# Side-chain recognition at the surface of an acyl carrier protein

The surface covered by the binder in this study was one face of a helix, together with the loops at either end, on an acyl carrier protein from Amycolatopsis. The binder was a helical miniprotein of 84 residues.

Target sequence: MNELAATDRESVCRWLTEHIARHRKADPATIGPDVPLAAYGLDSVLAVTLVADIEERYDLLLEPDTLWEYRTIALLADLVSARLNATTDSPGPG

Starting binder: SAAFEARIAAMSPEEKLELLLRQFRPGIEEARRQGIPVEEEEVRRAIAELSDDEREALLRLHARHPREAARVFHELLEEYRARQ

Here is the predicted structure of the unmutated complex.
């Protein structure tokens, strides 16, 4: 169903791309899904902020060091998509 | 907690900066005791460069994972120094 697809991997990629582009004041078209986030000047605090923003946007709980393992938009989208599927049996955002 | 989240969201950016500085002061004192030169005014300047959202995220991190927050704070200071 298309509403479930709205939180699919591709929509997460799009949101992440726009979000990072906003923080970097860059054209979203220059943000690649397979580029290590460190290449965009993602410092430690911005990484924490990004994780917190993802948690709020998708009503998830992530480890604070998530970006150490999931260092690209594509990897983050994979993680978020998998977590959303794993939590679909749980109550939604409160 | 929801009450904590609401309180953080209601704080001005300056209030968040002062709370962060208070939260990290023990780490500053520990670093100085170990011979690592750290001045509170330098830390204040480093926090001042953070956006309101970044300050809020650090406050929330400290509440949930204080040891991780201390590690991120250390990295923040090193990154700030690298930009000077």
């Amino acid at each position: 169903m298309n509403e479930l697809a709205a939180t699919d991997r591709e929509s997460v990629c799009r949101w992440l791309t726009e979000h990072i582009a906003r923080h970097r004041k860059a054209d979203p078209a220059t943000i690649g899904p397979d580029v290590p986030l460190a290449a965009y000047g993602l410092d430690s605090v911005l990484a924490v902020t990004l994780v917190a923003d993802i948690e709020e946007r998708y009503d998830l709980l992530l480890e604070p060091d998530t970006l150490w393992e999931y260092r690209t938009i594509a990897l983050l989208a994979d993680l978020v998509s998998a977590r959303l599927n794993a939590t679909t049996d749980s109550p939604g955002p409160g | 907690s929801a009450a904590f989240e609401a309180r953080i969201a209601a704080m001005s950016p300056e209030e968040k900066l002062e709370l962060l500085l208070r939260q990290f002061r023990p780490g500053i004192e520990e670093a100085r005791r170990q011979g690592i030169p750290v001045e509170e005014e330098e830390v204040r300047r480093a926090i001042a460069e953070l956006s309101d959202d970044e300050r809020e995220a650090l406050l929330r991190l400290h509440a949930r994972h204080p040891r991780e927050a201390a590690r991120v704070f250390h990295e923040l200071l090193e990154e700030y120094r690298a930009r000077q």

On the target, the site began at Asp43 and Ser44, crossed a largely nonpolar stretch formed by Val45, Val48, Thr49, Val51 and Ala52, and continued past the acidic Asp53, Glu55 and Glu56 to a loop containing Pro64. The binder met it mainly with its fourth and fifth helices. All structures and effects described here were computed, and none was confirmed by experiment. Each design was made from the current lead, initially the starting binder, and compared with it. Swaps always refer to binder residues.

Design 1. Ala57→Gln and Glu75→Gln were introduced together. Ala57, in the fourth helix, had rested against the target's Val48 and Thr49, while Glu75, in the fifth, had formed a hydrogen bond with the target's Ser44. The pair was computed to be unfavorable, and the starting binder remained the lead. No reliable binding mode emerged. A glutamine may have been too long for the space that alanine occupied, but the effects of the two swaps could not be separated.

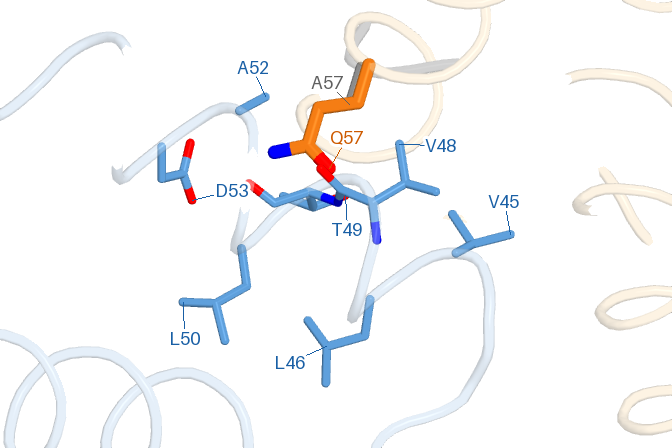
Ala57→Gln, laid onto the earlier pose near target Val48, Thr49 and Ala52, with the old side chain in gray, the new one in orange and target residues in blue. Here and below, any dashes link polar atoms that lie close in one sampled model; the text goes by what most predictions agree on, which may be fewer bonds.

Design 2. Leu61→Phe altered a fourth-helix residue that lay against the target's Val48 and Pro64. Predicted affinity rose, and this design became the current lead. The phenylalanine kept both partners and also reached the target's Val51. Neighboring contacts shifted: binder Leu58 met target Val48 and Thr49, and binder Arg60 met target Glu56, while binder Leu50 and Glu54 left target Val45. The broad aromatic ring probably covered this nonpolar patch more completely than leucine had.

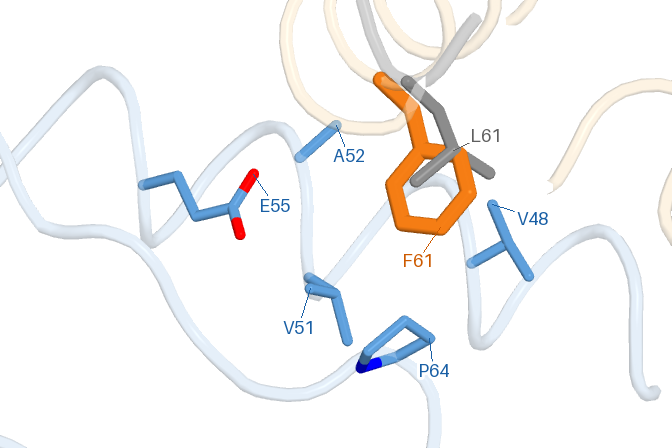
Leu61→Phe, with the old binder laid onto the new pose, beside target Val48, Val51 and Pro64.

Design 3. Leu76→Ile moved the branch point of a fifth-helix side chain that touched the target's Val45. The modelled interface improved, and the swap was carried forward. Isoleucine still lay against that valine, and binder Leu50 and Glu54 returned to it, although binder Leu58 lost its contacts with target Val45 and Thr49. Since leucine and isoleucine have the same composition, the gain probably came from shape, with the new branching letting the binder close more neatly around the valine.

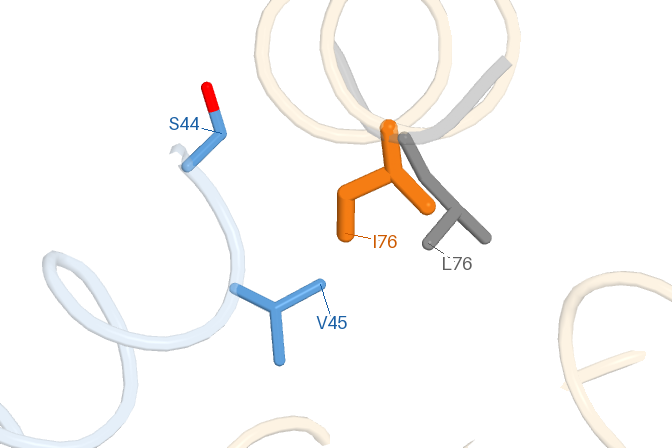
Leu76→Ile beside target Ser44 and Val45.

Design 4. Ile76→Val was combined with Glu79→Arg. Ile76 had touched the target's Val45. Glu79, further along the fifth helix, had hydrogen-bonded to both the backbone and the side chain of the target's Ser44, while sitting close to the like charge of its Asp43. Predicted affinity fell, and neither swap was kept. The arginine formed a salt bridge with target Asp43 and touched Val45, but the hydrogen bonds to Ser44 were gone. The shorter Val76 only grazed target Val45, which also lost binder Leu50 and Glu54. The new charge pair apparently did not repay these combined losses.

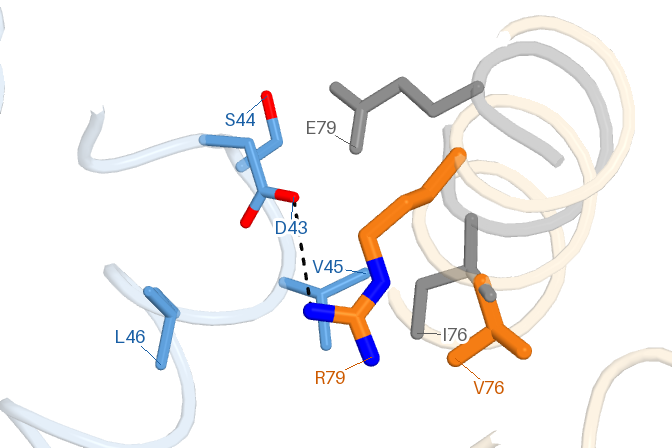
Glu79→Arg and Ile76→Val near target Asp43, Ser44 and Val45.

Design 5. Arg64→Ser shortened a fourth-helix residue that had lain along the target's Glu55 and donated a hydrogen bond to the backbone of its Leu60. Predicted affinity was essentially unchanged, so the lead stayed as it was. The serine merely brushed the target's Glu55 and Leu61. The arginine's contacts thus seemed to be worth little overall, perhaps because exposed polar groups are about as well satisfied by water.

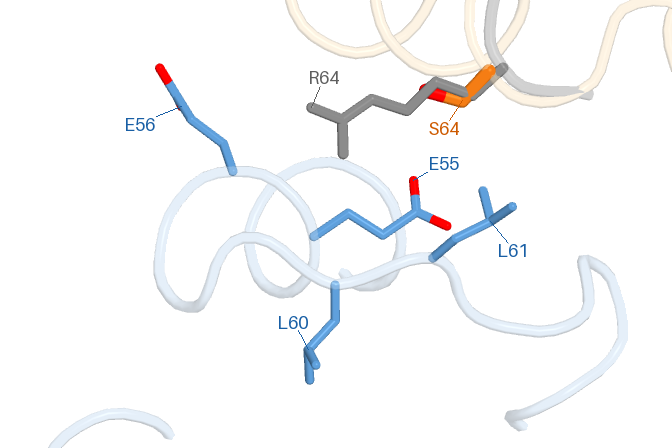
Arg64→Ser beside target Glu55, Leu60 and Leu61.

Design 6. Four swaps were made at once: Leu50→Ala, Glu54→Tyr, Arg60→Glu and Arg71→Gln. Leu50, in a loop, and Glu54, in the fourth helix, had both touched the target's Val45. Arg60 had formed a salt bridge with the target's Glu56, and Arg71 had grazed its Pro64. The combination was computed to be strongly unfavorable and was discarded. The binder could no longer be placed with confidence. Disturbed packing around target Val45 and a new negative charge facing target Glu56 were both plausible causes, though no swap was tested alone.

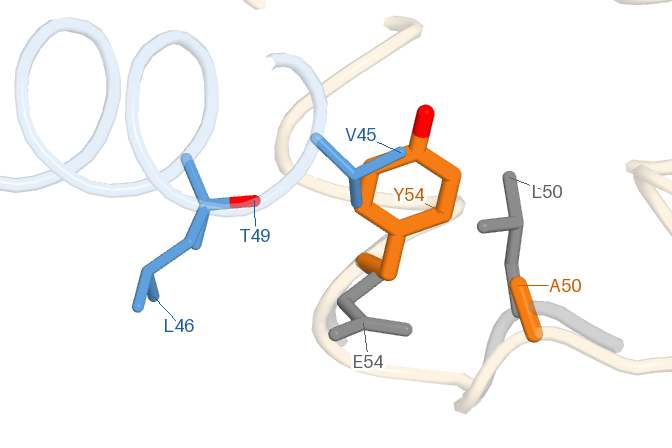
Glu54→Tyr and Leu50→Ala, laid onto the earlier pose, near target Val45, Leu46 and Thr49.

Design 7. Glu68→Tyr placed an aromatic ring in the fifth helix, where the glutamate had rested on the target's Pro64. This swap was expected to hurt, and it was not retained. Tyrosine kept the proline contact, and binder Arg71 and Glu75 newly engaged the target's Trp68. The contacts did not explain the decline, and a longer set of them was evidently no guarantee of a better predicted fit.

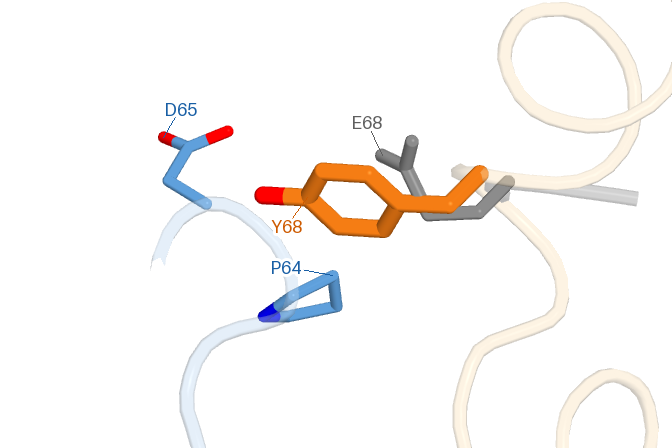
Glu68→Tyr beside target Pro64 and Asp65.

Design 8. Glu79→Ile put a nonpolar side chain in place of the glutamate that hydrogen-bonded to the target's Ser44 next to its Asp43. Predicted affinity fell sharply, and the lead was unchanged. No dependable pose was found. Backbone NH groups at the start of a helix lack partners within that helix, and a carboxylate suits them well. Isoleucine could accept no hydrogen bond there, a loss that probably outweighed any relief of repulsion from target Asp43.

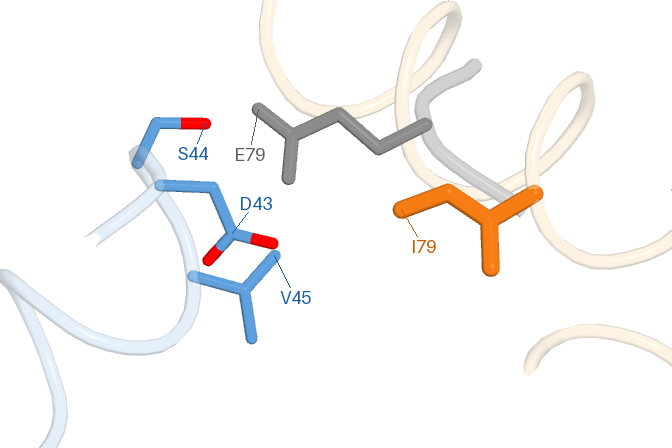
Glu79→Ile near target Asp43, Ser44 and Val45.

Design 9. Ala57→Lys and Glu68→Phe replaced residues that had touched the target's Thr49 and Pro64, respectively. The modelled interface deteriorated markedly, and both swaps were dropped. Lysine stayed against target Thr49 and added a salt bridge with target Asp53, while phenylalanine stayed on the proline. However, binder Arg60 lost its packing against target Glu56, and binder His65 lost its packing against target Glu55. The larger side chains may have pushed this part of the binder out of position. The result echoed designs 1 and 7 without showing which swap cost more.

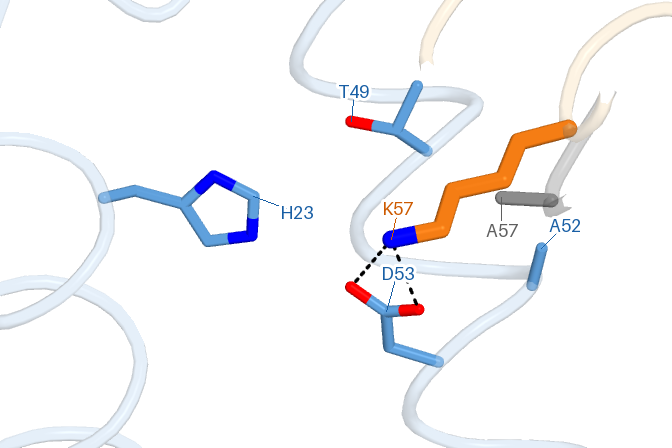
Ala57→Lys near target His23, Thr49, Ala52 and Asp53.

Design 10. Phe61→Met exchanged the ring lying on the target's Val48 and Val51 for a flexible, unbranched chain. The swap was expected to reduce affinity, so phenylalanine stayed. Methionine touched target Val48 and Pro64 but missed Val51. Binder His65 gained a hydrogen bond to target Glu63, while binder Arg60 lost its salt bridge with target Glu56. Both leucine and methionine had now fallen short of phenylalanine, suggesting that this patch needed breadth and reach as well as nonpolar character.

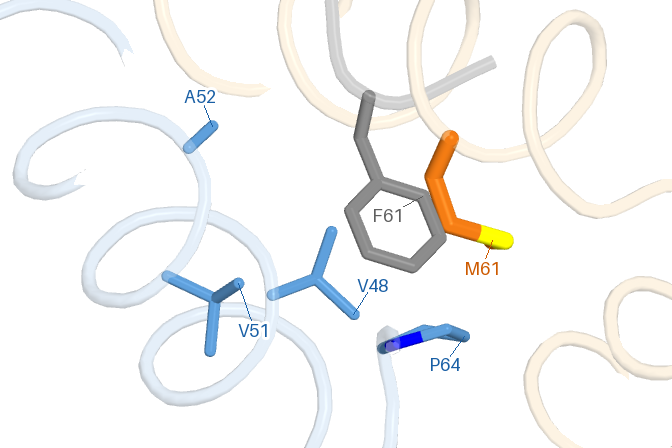
Phe61→Met beside target Val48, Val51 and Pro64.

Design 11. Arg71→His and Glu79→Lys were both in the fifth helix. Arg71 had made only glancing contact with the target's Pro64, whereas Glu79 had supplied hydrogen bonds to its Ser44. Together they were computed to be highly unfavorable, and neither was carried forward. The binding mode became uncertain. Lysine complemented the charge of target Asp43 but could not accept hydrogen bonds, which made it the likelier cause in view of design 8. A contribution from the histidine could not be excluded.

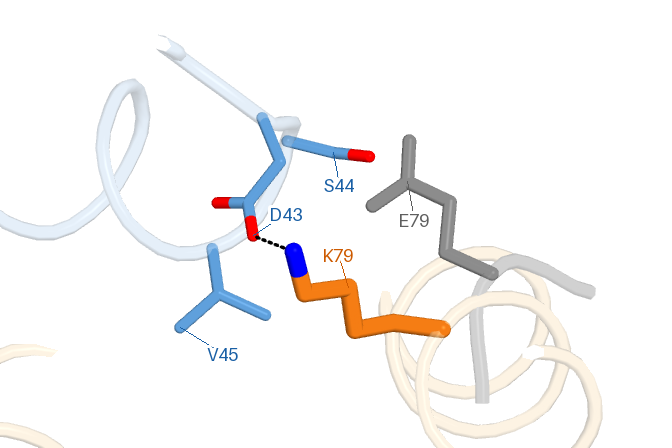
Glu79→Lys near target Asp43, Ser44 and Val45.

Design 12. Arg64→Phe introduced a ring where arginine had met the target's Glu55 and the backbone of its Leu60. Predicted affinity dropped steeply, and the swap was set aside. The complex had no convincing pose. Because serine had been tolerated here, losing the arginine was an unlikely explanation. More probably, a rigid, bulky nonpolar group could not be accommodated among the target's carboxylate and backbone oxygens.

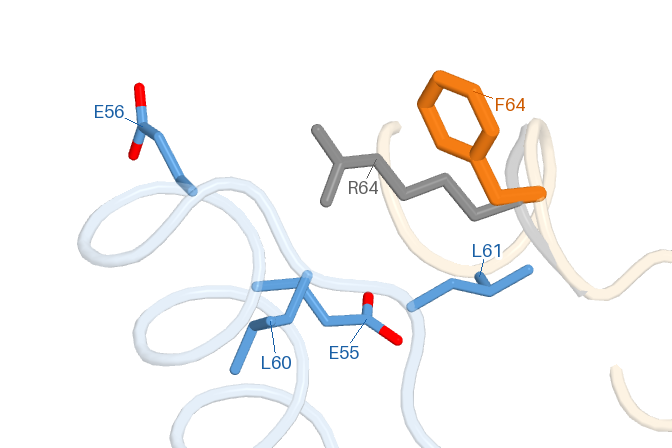
Arg64→Phe, laid onto the earlier pose, near target Glu55, Glu56, Leu60 and Leu61.

Design 13. This design combined Leu58→Ile in the fourth helix with Val72→Ala, Phe73→Ser and Glu75→Gln in the fifth. Leu58 and Val72 had touched the target's Val48, Glu75 had hydrogen-bonded to its Ser44, and Phe73 had no consistent target contact. The set was expected to enhance affinity, and it became the current lead. Ile58 reached both target Val48 and Thr49, while Ala72 and Gln75 only skimmed their former partners and Ser73 made no steady contact. Binder Ile76 now touched target Ser44, and binder Glu79 touched target Asp43. The helices may have settled more closely on the target, but no single swap could be credited. Glutamine at 75 was acceptable in this setting, which pointed toward Ala57→Gln as the difficulty in design 1.

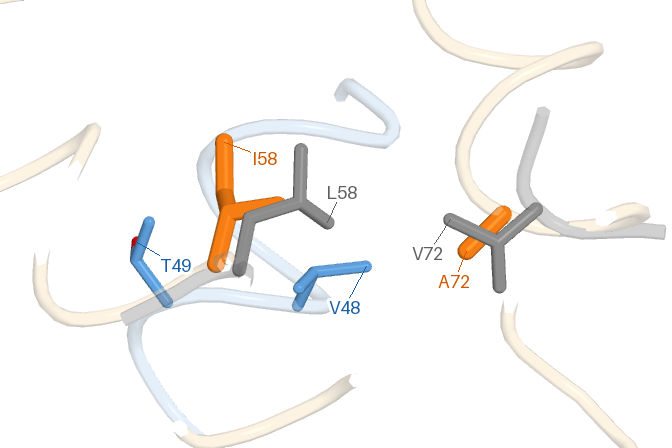
Leu58→Ile and Val72→Ala beside target Val48 and Thr49.

Design 14. Glu5→Ala removed a charge from the first helix, at a position with no persistent target contact. The computed effect was negligible, and the swap was not adopted. The alanine made only faint contact with the target's Glu56. This position was probably too peripheral for its charge to matter much.

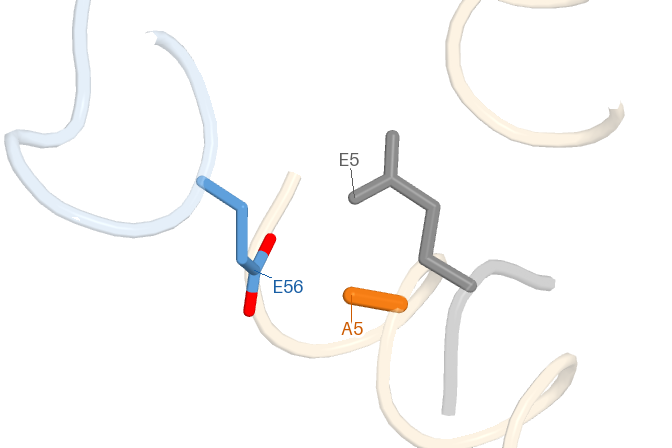
Glu5→Ala near target Glu56.

Design 15. Glu56→Gly and Glu68→Ala removed two of the binder's carboxylates. Glu56, in the fourth helix, had no steady partner on the target, and Glu68 had rested on the target's Pro64. The pair was computed to be favorable and passed into the lead. Alanine preserved the proline contact, and glycine made no steady contact of its own, so the contacts offered little explanation. Less negative charge near an acidic target may have helped. A compact residue may also have suited position 68, given the earlier results with aromatic rings, but neither swap was isolated.

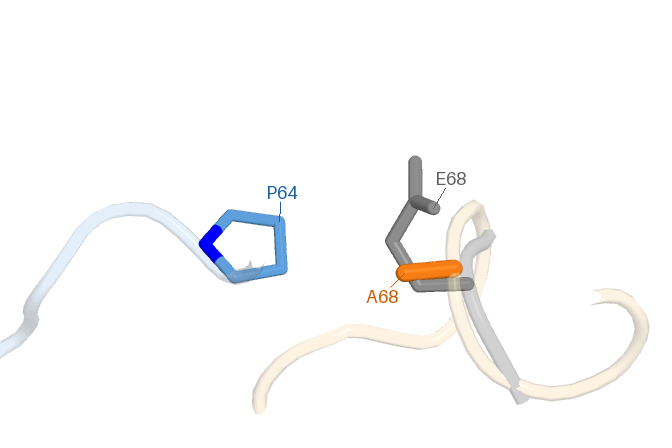
Glu68→Ala beside target Pro64.

Design 16. The swaps were Ala57→Leu, Ile58→His, Phe61→Gln and Glu79→Asn. Ala57 and Ile58 had touched the target's Thr49, Phe61 had covered its Val48, Val51 and Pro64, and Glu79 had hydrogen-bonded to its Ser44. This combination was expected to hurt severely, and the lead was retained. No trustworthy arrangement of the complex was obtained. The design enlarged position 57, set polar groups against nonpolar surface and removed the carboxylate at 79, any of which could have contributed.

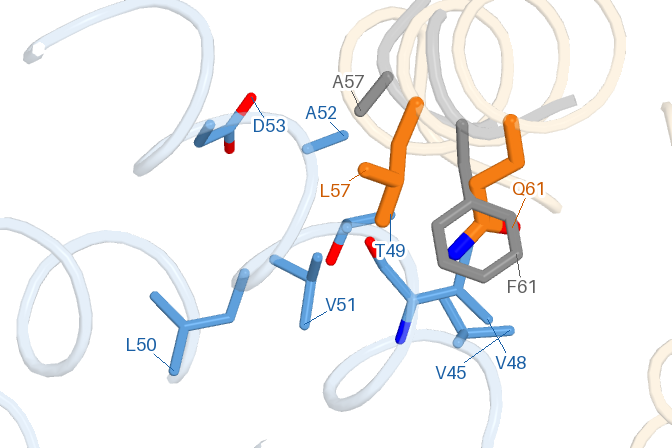
Phe61→Gln and Ala57→Leu, laid onto the earlier pose, near target Val48, Thr49, Val51 and Ala52.

Design 17. Ala31→Leu enlarged a second-helix residue that had no regular contact with the target. The modelled interface was about as good as before, and the swap was left out. Leucine likewise found no target partner, presumably because it lay too far from the binding surface.

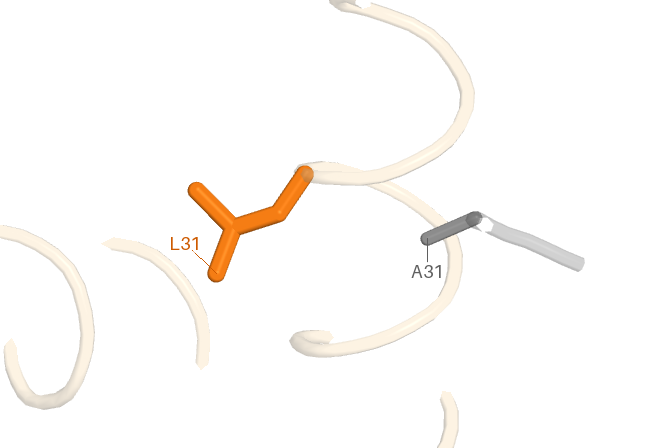
Ala31→Leu, with the old binder laid onto the new pose and no target residue close enough to be drawn.

Design 18. Asp53→Glu in the fourth helix was paired with Ala69→Gly in the fifth. Neither original residue had made steady contact with the target. Predicted affinity held about level, and the lead did not change. The longer Glu53 reached the target's Arg22 and formed a salt bridge, while Gly69 stayed out of contact. An exposed charge pair at the rim may have been worth little, or the glycine may have offset a small gain.

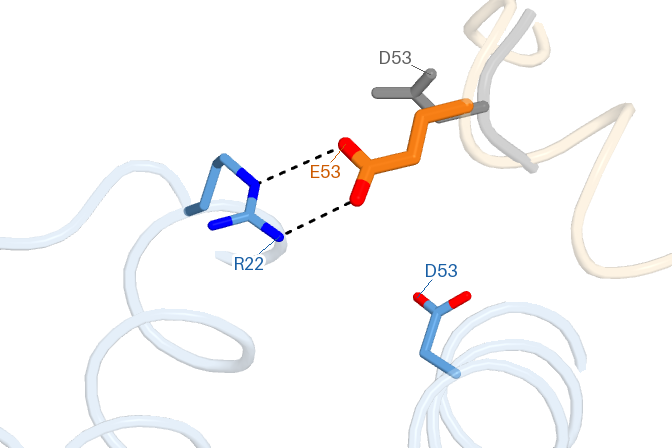
Asp53→Glu with target Arg22 and Asp53.

The best design overall was design 15, which had a confidently modelled interface and a predicted affinity far above that of the starting binder. It carried Glu56→Gly, Leu58→Ile, Leu61→Phe, Glu68→Ala, Val72→Ala, Phe73→Ser, Glu75→Gln and Leu76→Ile.

Final binder: SAAFEARIAAMSPEEKLELLLRQFRPGIEEARRQGIPVEEEEVRRAIAELSDDERGAILRFHARHPRAAARASHQILEEYRARQ

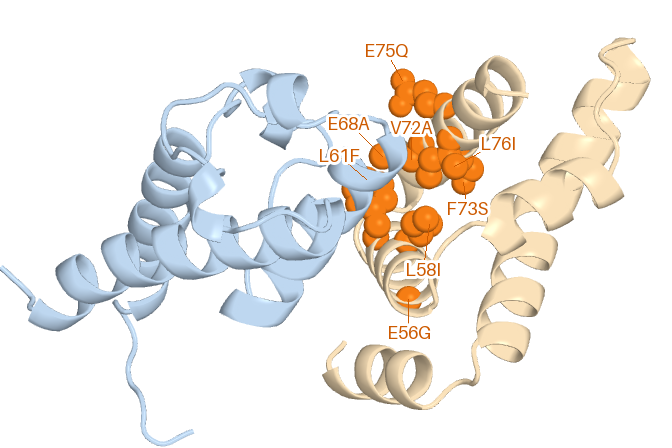
The whole final complex, with the target in pale blue, the binder in pale orange and the side chains that differ from the start as orange spheres.

The predictions favored a binder that fitted the target's nonpolar stretch closely and hydrogen-bonded to the start of its helix. The clearest preferences were an aromatic ring at binder position 61, spanning target Val48, Val51 and Pro64; isoleucine at 76, against target Val45; and glutamate at 79, bonded to target Ser44 despite the neighboring Asp43. Support was less direct, because it came from combined swaps, for binder Leu50 and Glu54 around target Val45, Ala57 and Ile58 on target Thr49, Ala68 on target Pro64, and a positive charge at 60 facing target Asp53 and Glu56.

The predictions argued against replacing binder Glu79, placing aromatic rings at 64 or 68 and, more tentatively, enlarging Ala57. No design that added a salt bridge through a swapped residue improved on the lead, so the modelled preference was for close shape complementarity and preserved hydrogen bonds at target Ser44 ahead of extra charge pairs.